The target is a spore coat protein from Paenibacillaceae: MQAMTNKELEYVIDSMSNEDLLMKTCAAAAAVSTHPAVKSCCEAMVHTHQANYNTLLQSLQQHQTIAPMN

The starting binder is a nanobody, numbered sequentially along its chain: EVQLVESGGGVVQPGGSLRLSCAASGFIPGNYTDYWYRQAAGIERELIAAINADGLTALVDSVKGRFTISRDNSENTMYLQMNSLRAEDTGLYYCARKVFDALSLGRVKIVESWGQGTLVTVSS

In silico complex, binder last:
Amino acid sequence: MQAMTNKELEYVIDSMSNEDLLMKTCAAAAAVSTHPAVKSCCEAMVHTHQANYNTLLQSLQQHQTIAPMN
Amino acid sequence: EVQLVESGGGVVQPGGSLRLSCAASGFIPGNYTDYWYRQAAGIERELIAAINADGLTALVDSVKGRFTISRDNSENTMYLQMNSLRAEDTGLYYCARKVFDALSLGRVKIVESWGQGTLVTVSS
Repeated sequence: MQAMTNKELEYVIDSMSNEDLLMKTCAAAAAVSTHPAVKSCCEAMVHTHQANYNTLLQSLQQHQTIAPMN
Repeated sequence: EVQLVESGGGVVQPGGSLRLSCAASGFIPGNYTDYWYRQAAGIERELIAAINADGLTALVDSVKGRFTISRDNSENTMYLQMNSLRAEDTGLYYCARKVFDALSLGRVKIVESWGQGTLVTVSS
């Protein structure tokens, strides 16, 4: 498994924040939507962003799990 | 708008320790990530550590096991504990905050705020 560069790590951290915000925004839109098709689309987008977030989190945890002790 | 002020820099010998602080004031949003960067002479500013709003932390390989990032929410202050310091850790240390804010149509706005920097010198 190839180690992340510092710039790749920064990208992963920033992208997780993007996905988390989008997930929450889509959930709020789904909750207030009165149109069934729009509500369904927003709920699908929540799942997409959650999956993306979890993939990024796994990459981060693999990098941090390999970290040496003092 | 968020203002960040670093403190705690100084001169230490190799093997020594310092604790940097980054005090945040102003509006505190719900979706943000705080970072420590350092800049040595003639080198581009580089990430060294991050902590997000939920407390998830990450450190770059060169400082893992020596540095710890933490936050005290009651004081709105982020810390960098630096142990086992080496000459190559010498540089200007900046804290930064990226605030992630929703726009319409699924777009995200990122607002960056930066501190002025605090100097760390590791020298005998």

All structures and binding effects described here are computed predictions, not measurements.

The first variant carries Thr57Ile in the binder's CDR2, where threonine makes no steady contact with the target. The mutation is predicted to be tolerated, with no real gain. Isoleucine finds no partner either, which probably explains the indifference, and the starting design remains the current lead.

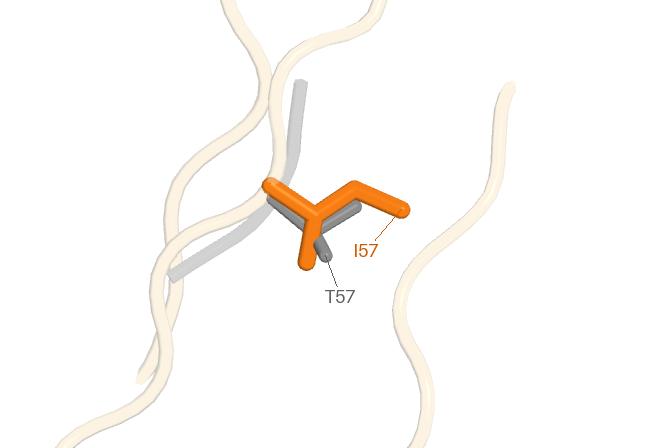
Thr57Ile is shown with the old side chain in gray and the new in orange; target residues, blue in other close-ups, are too distant to be drawn. Each close-up shows one of several predicted models, with close polar atoms joined by dashes; the text counts only contacts that most of the models share.

Ala58Val enlarges the neighboring CDR2 residue, which rests against target Ile13. This is predicted to be advantageous, and the variant becomes the current lead. Valine keeps the contact and also reaches target Leu9 and Leu60, so its branched side chain probably fills a hydrophobic patch that alanine only partly covers. Nearby contacts rearrange too, with binder Asn52 gaining a hydrogen bond to target Tyr53.

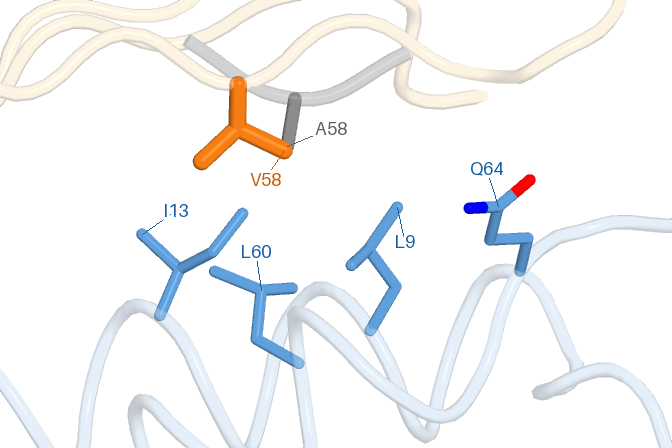
Ala58Val is shown with target Leu9, Ile13, Leu60 and Gln64.

Thr33Met in CDR1 and Asn52His in CDR2 together replace residues that hydrogen-bond to target Ser17 and Tyr53, respectively. The pair is predicted to be severely damaging and is dropped. The binder can no longer be placed reliably on the target, so there are no new contacts to read. Crowding by the larger side chains is plausible, but neither can be singled out.

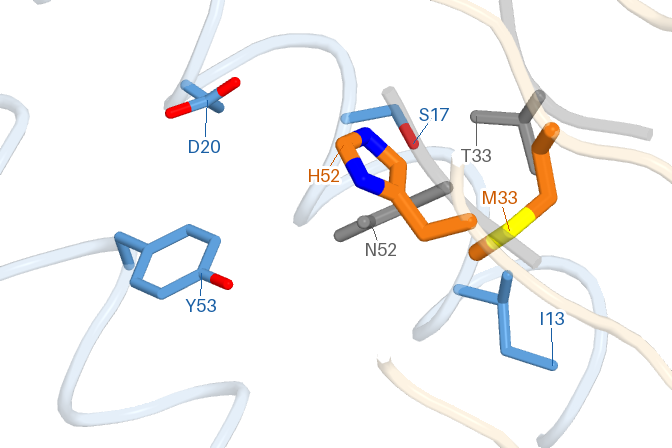
Thr33Met and Asn52His appear with target Ile13, Ser17, Asp20 and Tyr53.

In CDR3, Ala102Val alters a residue that only grazes target Leu21 and Thr25. The prediction is that it is tolerated, leaving the current lead unchanged. Valine sits more fully against both residues, but the added contact apparently counts for little.

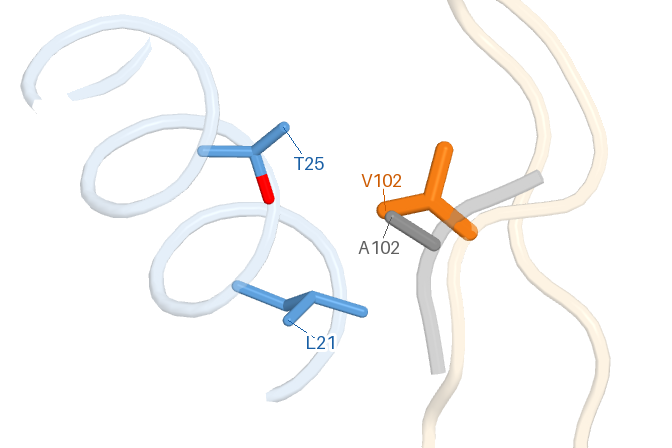
Ala102Val is drawn beside target Leu21 and Thr25.

The next variant combines Ala50Phe in CDR2 with Gly106Thr in CDR3. The alanine lies against target Ile13, while the glycine just brushes target Leu22. Together they are predicted to be damaging, and the variant is set aside. Phenylalanine still meets Ile13 and threonine lightly touches target Leu22 and Met45, but the binder shifts, losing contacts that include its Tyr35 against Ile13 and its Leu47 against target Leu9. The ring may be too bulky for this site, although its effect is not isolated.

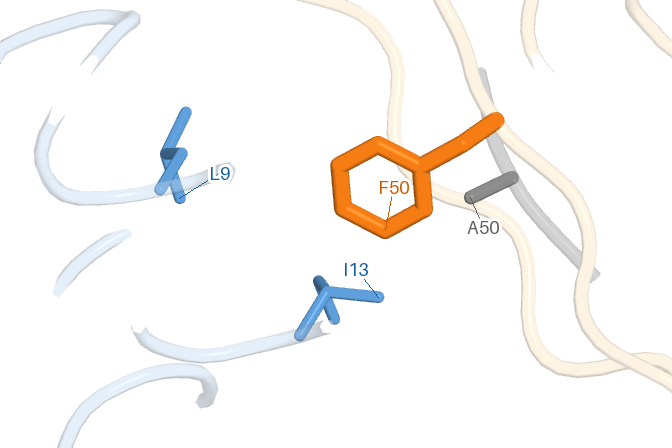
Ala50Phe is shown with target Leu9 and Ile13.

Asn31Ile replaces a CDR1 residue that hydrogen-bonds to target Asp20 and leans on target Leu21. The mutation is predicted to be advantageous and joins Val58 in the current lead. Isoleucine gives up the hydrogen bond and packs against both residues. Nonpolar contact beside Leu21 is probably worth more than a polar bond for which water can compete.

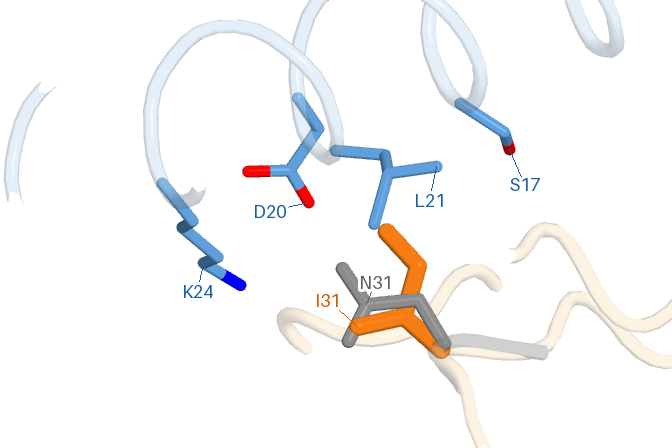
Asn31Ile appears with target Ser17, Asp20, Leu21 and Lys24.

Tyr35Gln in CDR1 comes with Leu59Arg in CDR2. The tyrosine covers target Ile13 and hydrogen-bonds to target Asp14, and the leucine makes a backbone hydrogen bond to target Gln64. This combination is predicted to be damaging and is not kept. Glutamine preserves the bond to Asp14 but leaves Ile13, while arginine loses the backbone bond and only skims target Leu9 and Thr65. Loss of the aromatic packing is a plausible cause, though either mutation could contribute.

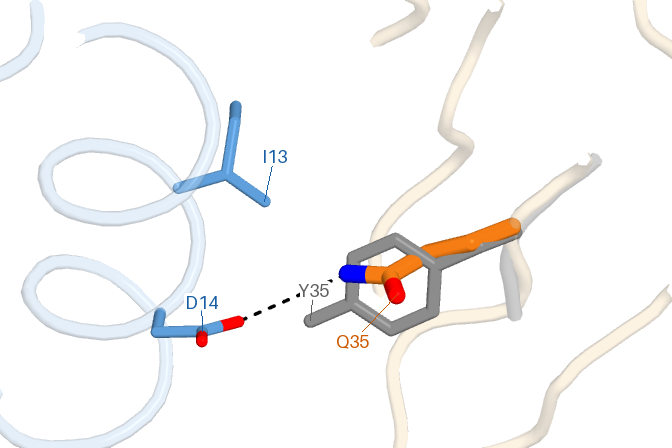
Tyr35Gln is shown with target Ile13 and Asp14.

Phe100Tyr adds a hydroxyl to a CDR3 ring that lies across target Asp14, Ser17, Asn18 and Leu21. It is predicted to be damaging, so phenylalanine stays. The tyrosine forms a hydrogen bond to Asp14, but binder Tyr35 loses its own bond to that residue. Binder Lys98 also loses its packing on Asp14 and its salt bridge to target Glu10. The hydroxyl seems to disrupt a polar network that is already well satisfied.

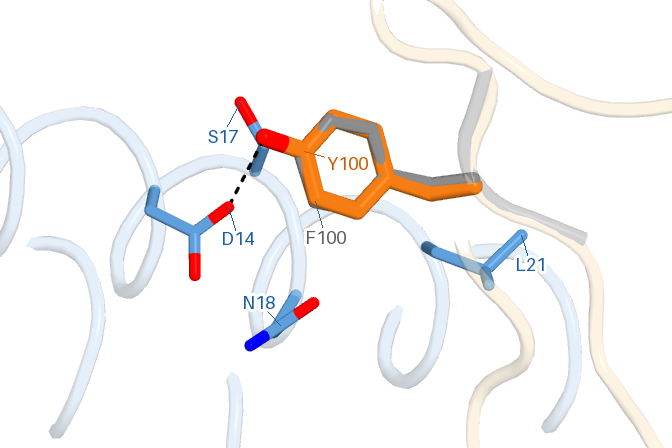
Phe100Tyr is drawn with target Asp14, Ser17, Asn18 and Leu21.

Leu105Tyr changes a CDR3 residue that has no consistent target contact in the current lead. The swap is predicted to be tolerated but brings no benefit, and it is not adopted. Tyrosine also stays clear of the target, which likely leaves its ring nothing to contribute.

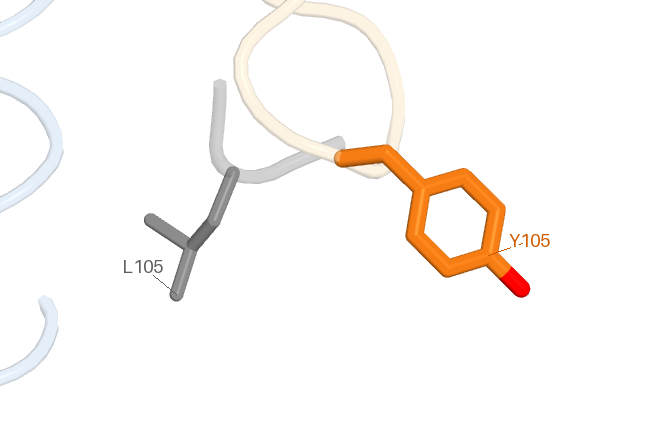
Leu105Tyr is shown with the old binder laid onto the new pose and no target residue near enough to draw.

Phe100His returns to the ring that spans target Asp14, Ser17, Asn18 and Leu21. Histidine is predicted to be tolerated, without displacing the current lead. It packs against Asp14 and Ser17 and hydrogen-bonds to Asn18, while binder Tyr35 and Lys98 keep their contacts. Set against the tyrosine result, this suggests that a polar ring is acceptable as long as it leaves the network around Asp14 intact.

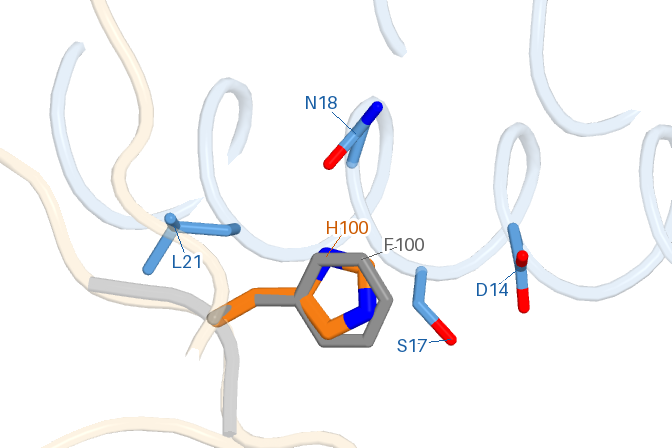
Phe100His appears with target Asp14, Ser17, Asn18 and Leu21.

Ala50Trp and Leu59Ser change two CDR2 residues, the alanine against target Ile13 and the leucine whose backbone bonds to target Gln64. The variant is predicted to be strongly damaging and is discarded. Tryptophan reaches target Ile13, Met16 and Leu60, but serine retains only a faint contact with Gln64. Binder Val58 comes off Ile13, and binder Lys98 loses its salt bridge to target Glu10. As with phenylalanine, a large ring at position 50 may gain contacts at its neighbors' expense, though a second mutation again clouds the reading.

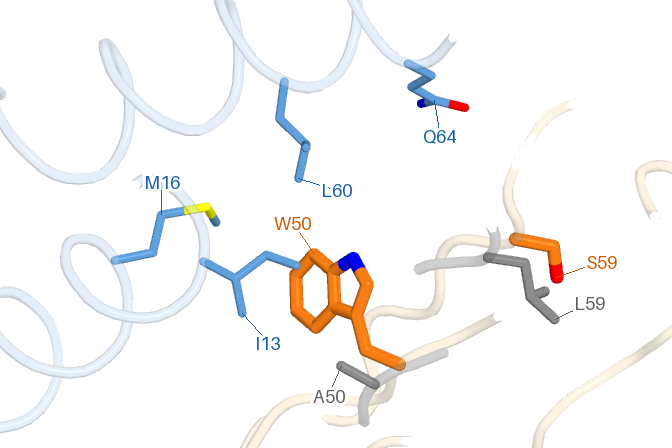
Ala50Trp and Leu59Ser are shown with target Ile13, Met16, Leu60 and Gln64.

Asp54Asn neutralizes a CDR2 residue that sits near the like charge of target Asp20 and forms a salt bridge with target Lys24. Predicted to be tolerated, it leaves the current lead in place. Asparagine hydrogen-bonds to target Asp20 and Tyr53, and these bonds and the relief of repulsion probably just offset the lost salt bridge.

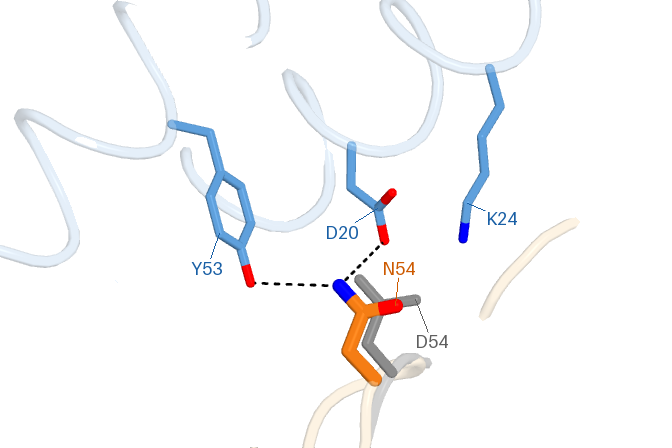
Asp54Asn is drawn with target Asp20, Lys24 and Tyr53.

Thr33Val puts a methyl in place of the hydroxyl on the CDR1 residue that hydrogen-bonds to target Ser17. This mutation is predicted to be damaging, and threonine is retained. Valine makes only glancing contact with target Ile13 and Ser17. Because the two side chains are nearly the same size, the missing hydrogen bond is the likely cost.

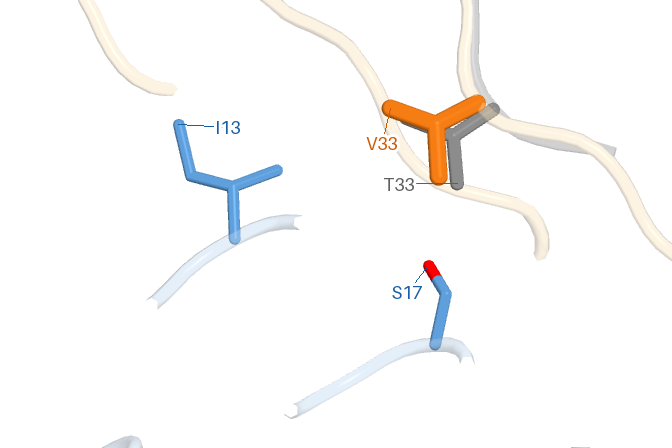
Thr33Val appears beside target Ile13 and Ser17.

Another variant pairs Asn52Leu with Gly106Thr. The asparagine hydrogen-bonds to target Tyr53, and the glycine is marginally in touch with target Leu22. The pair is predicted to be advantageous, and both mutations enter the current lead. Leucine settles against target Ile13 and Met16, while threonine only brushes target Leu22 and Met45. Binder Asp54 takes over the bond to Tyr53 and gives up its salt bridge with target Lys24. Wider hydrophobic coverage by leucine is a reasonable explanation, but neither mutation is tested alone.

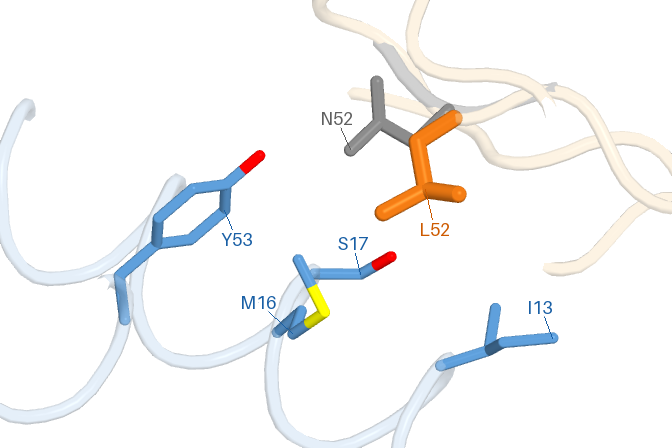
Asn52Leu is shown with target Ile13, Met16, Ser17 and Tyr53.

Leu59Tyr in CDR2 is combined with Lys98Leu in CDR3. In the current lead the leucine only grazes target Gln64 and Thr65, whereas the lysine forms salt bridges with target Glu10 and Asp14. The result is predicted to be severely damaging, and neither mutation is kept. Tyrosine makes a backbone hydrogen bond to Gln64, but the new leucine scarcely reaches target Asp14 and Ser17, and binder Ile31 loses its packing. Removing the positive charge beside two acids is the likeliest cause, though this pair cannot establish it.

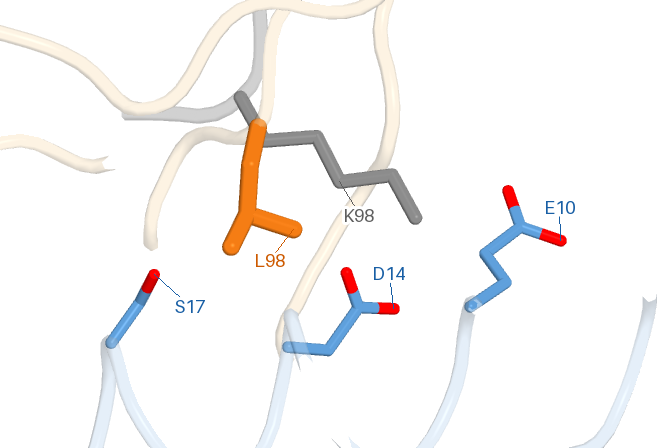
Lys98Leu is drawn with target Glu10, Asp14 and Ser17.

Lys98Tyr on its own replaces the lysine that bridges target Glu10 and Asp14. It is predicted to be highly damaging, so the current lead stands. Tyrosine packs against target Asp14 and Ser17, and binder Ile31 again loses its contacts. Binder Lys109 picks up salt bridges to both acids without rescuing the variant, which suggests that the charge needs to come from position 98.

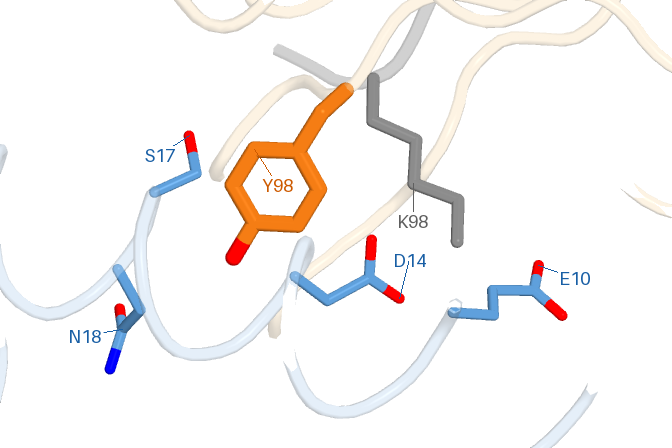
Lys98Tyr appears with target Glu10, Asp14, Ser17 and Asn18.

The best design overall carries Asn31Ile, Asn52Leu, Ala58Val and Gly106Thr. It is predicted to be a large improvement on the start, with moderate confidence in the modelled interface.

Its sequence is: EVQLVESGGGVVQPGGSLRLSCAASGFIPGIYTDYWYRQAAGIERELIAAILADGLTVLVDSVKGRFTISRDNSENTMYLQMNSLRAEDTGLYYCARKVFDALSLTRVKIVESWGQGTLVTVSS

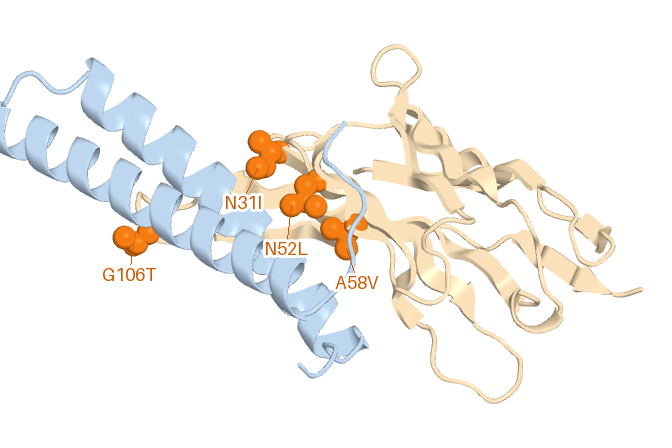
The final complex is shown with the target in pale blue, the binder in pale orange and the side chains that differ from the start as orange spheres.

For this target, the predictions favor a binder that surrounds a well-placed polar network with modestly sized hydrophobic side chains. The network needs lysine at binder position 98, facing target Glu10 and Asp14, supported by hydrogen bonds from binder Tyr37 and Tyr35 to those acids and from binder Thr33 to target Ser17. Phenylalanine or histidine suits position 100. The target's hydrophobic patch of Leu9, Ile13 and Met16 is best covered by binder Val58, a small Ala50 and probably Leu52, while binder Ile31 suits the surface at target Asp20 and Leu21.

The predictions argue against removing the charge at binder position 98, losing the hydroxyl at 33 or placing tyrosine at 100. Less certainly, because those variants carry paired mutations, they also disfavor large rings at 50 and loss of the ring at 35. The mutations tried at 54, 57, 102 and 105 make little predicted difference.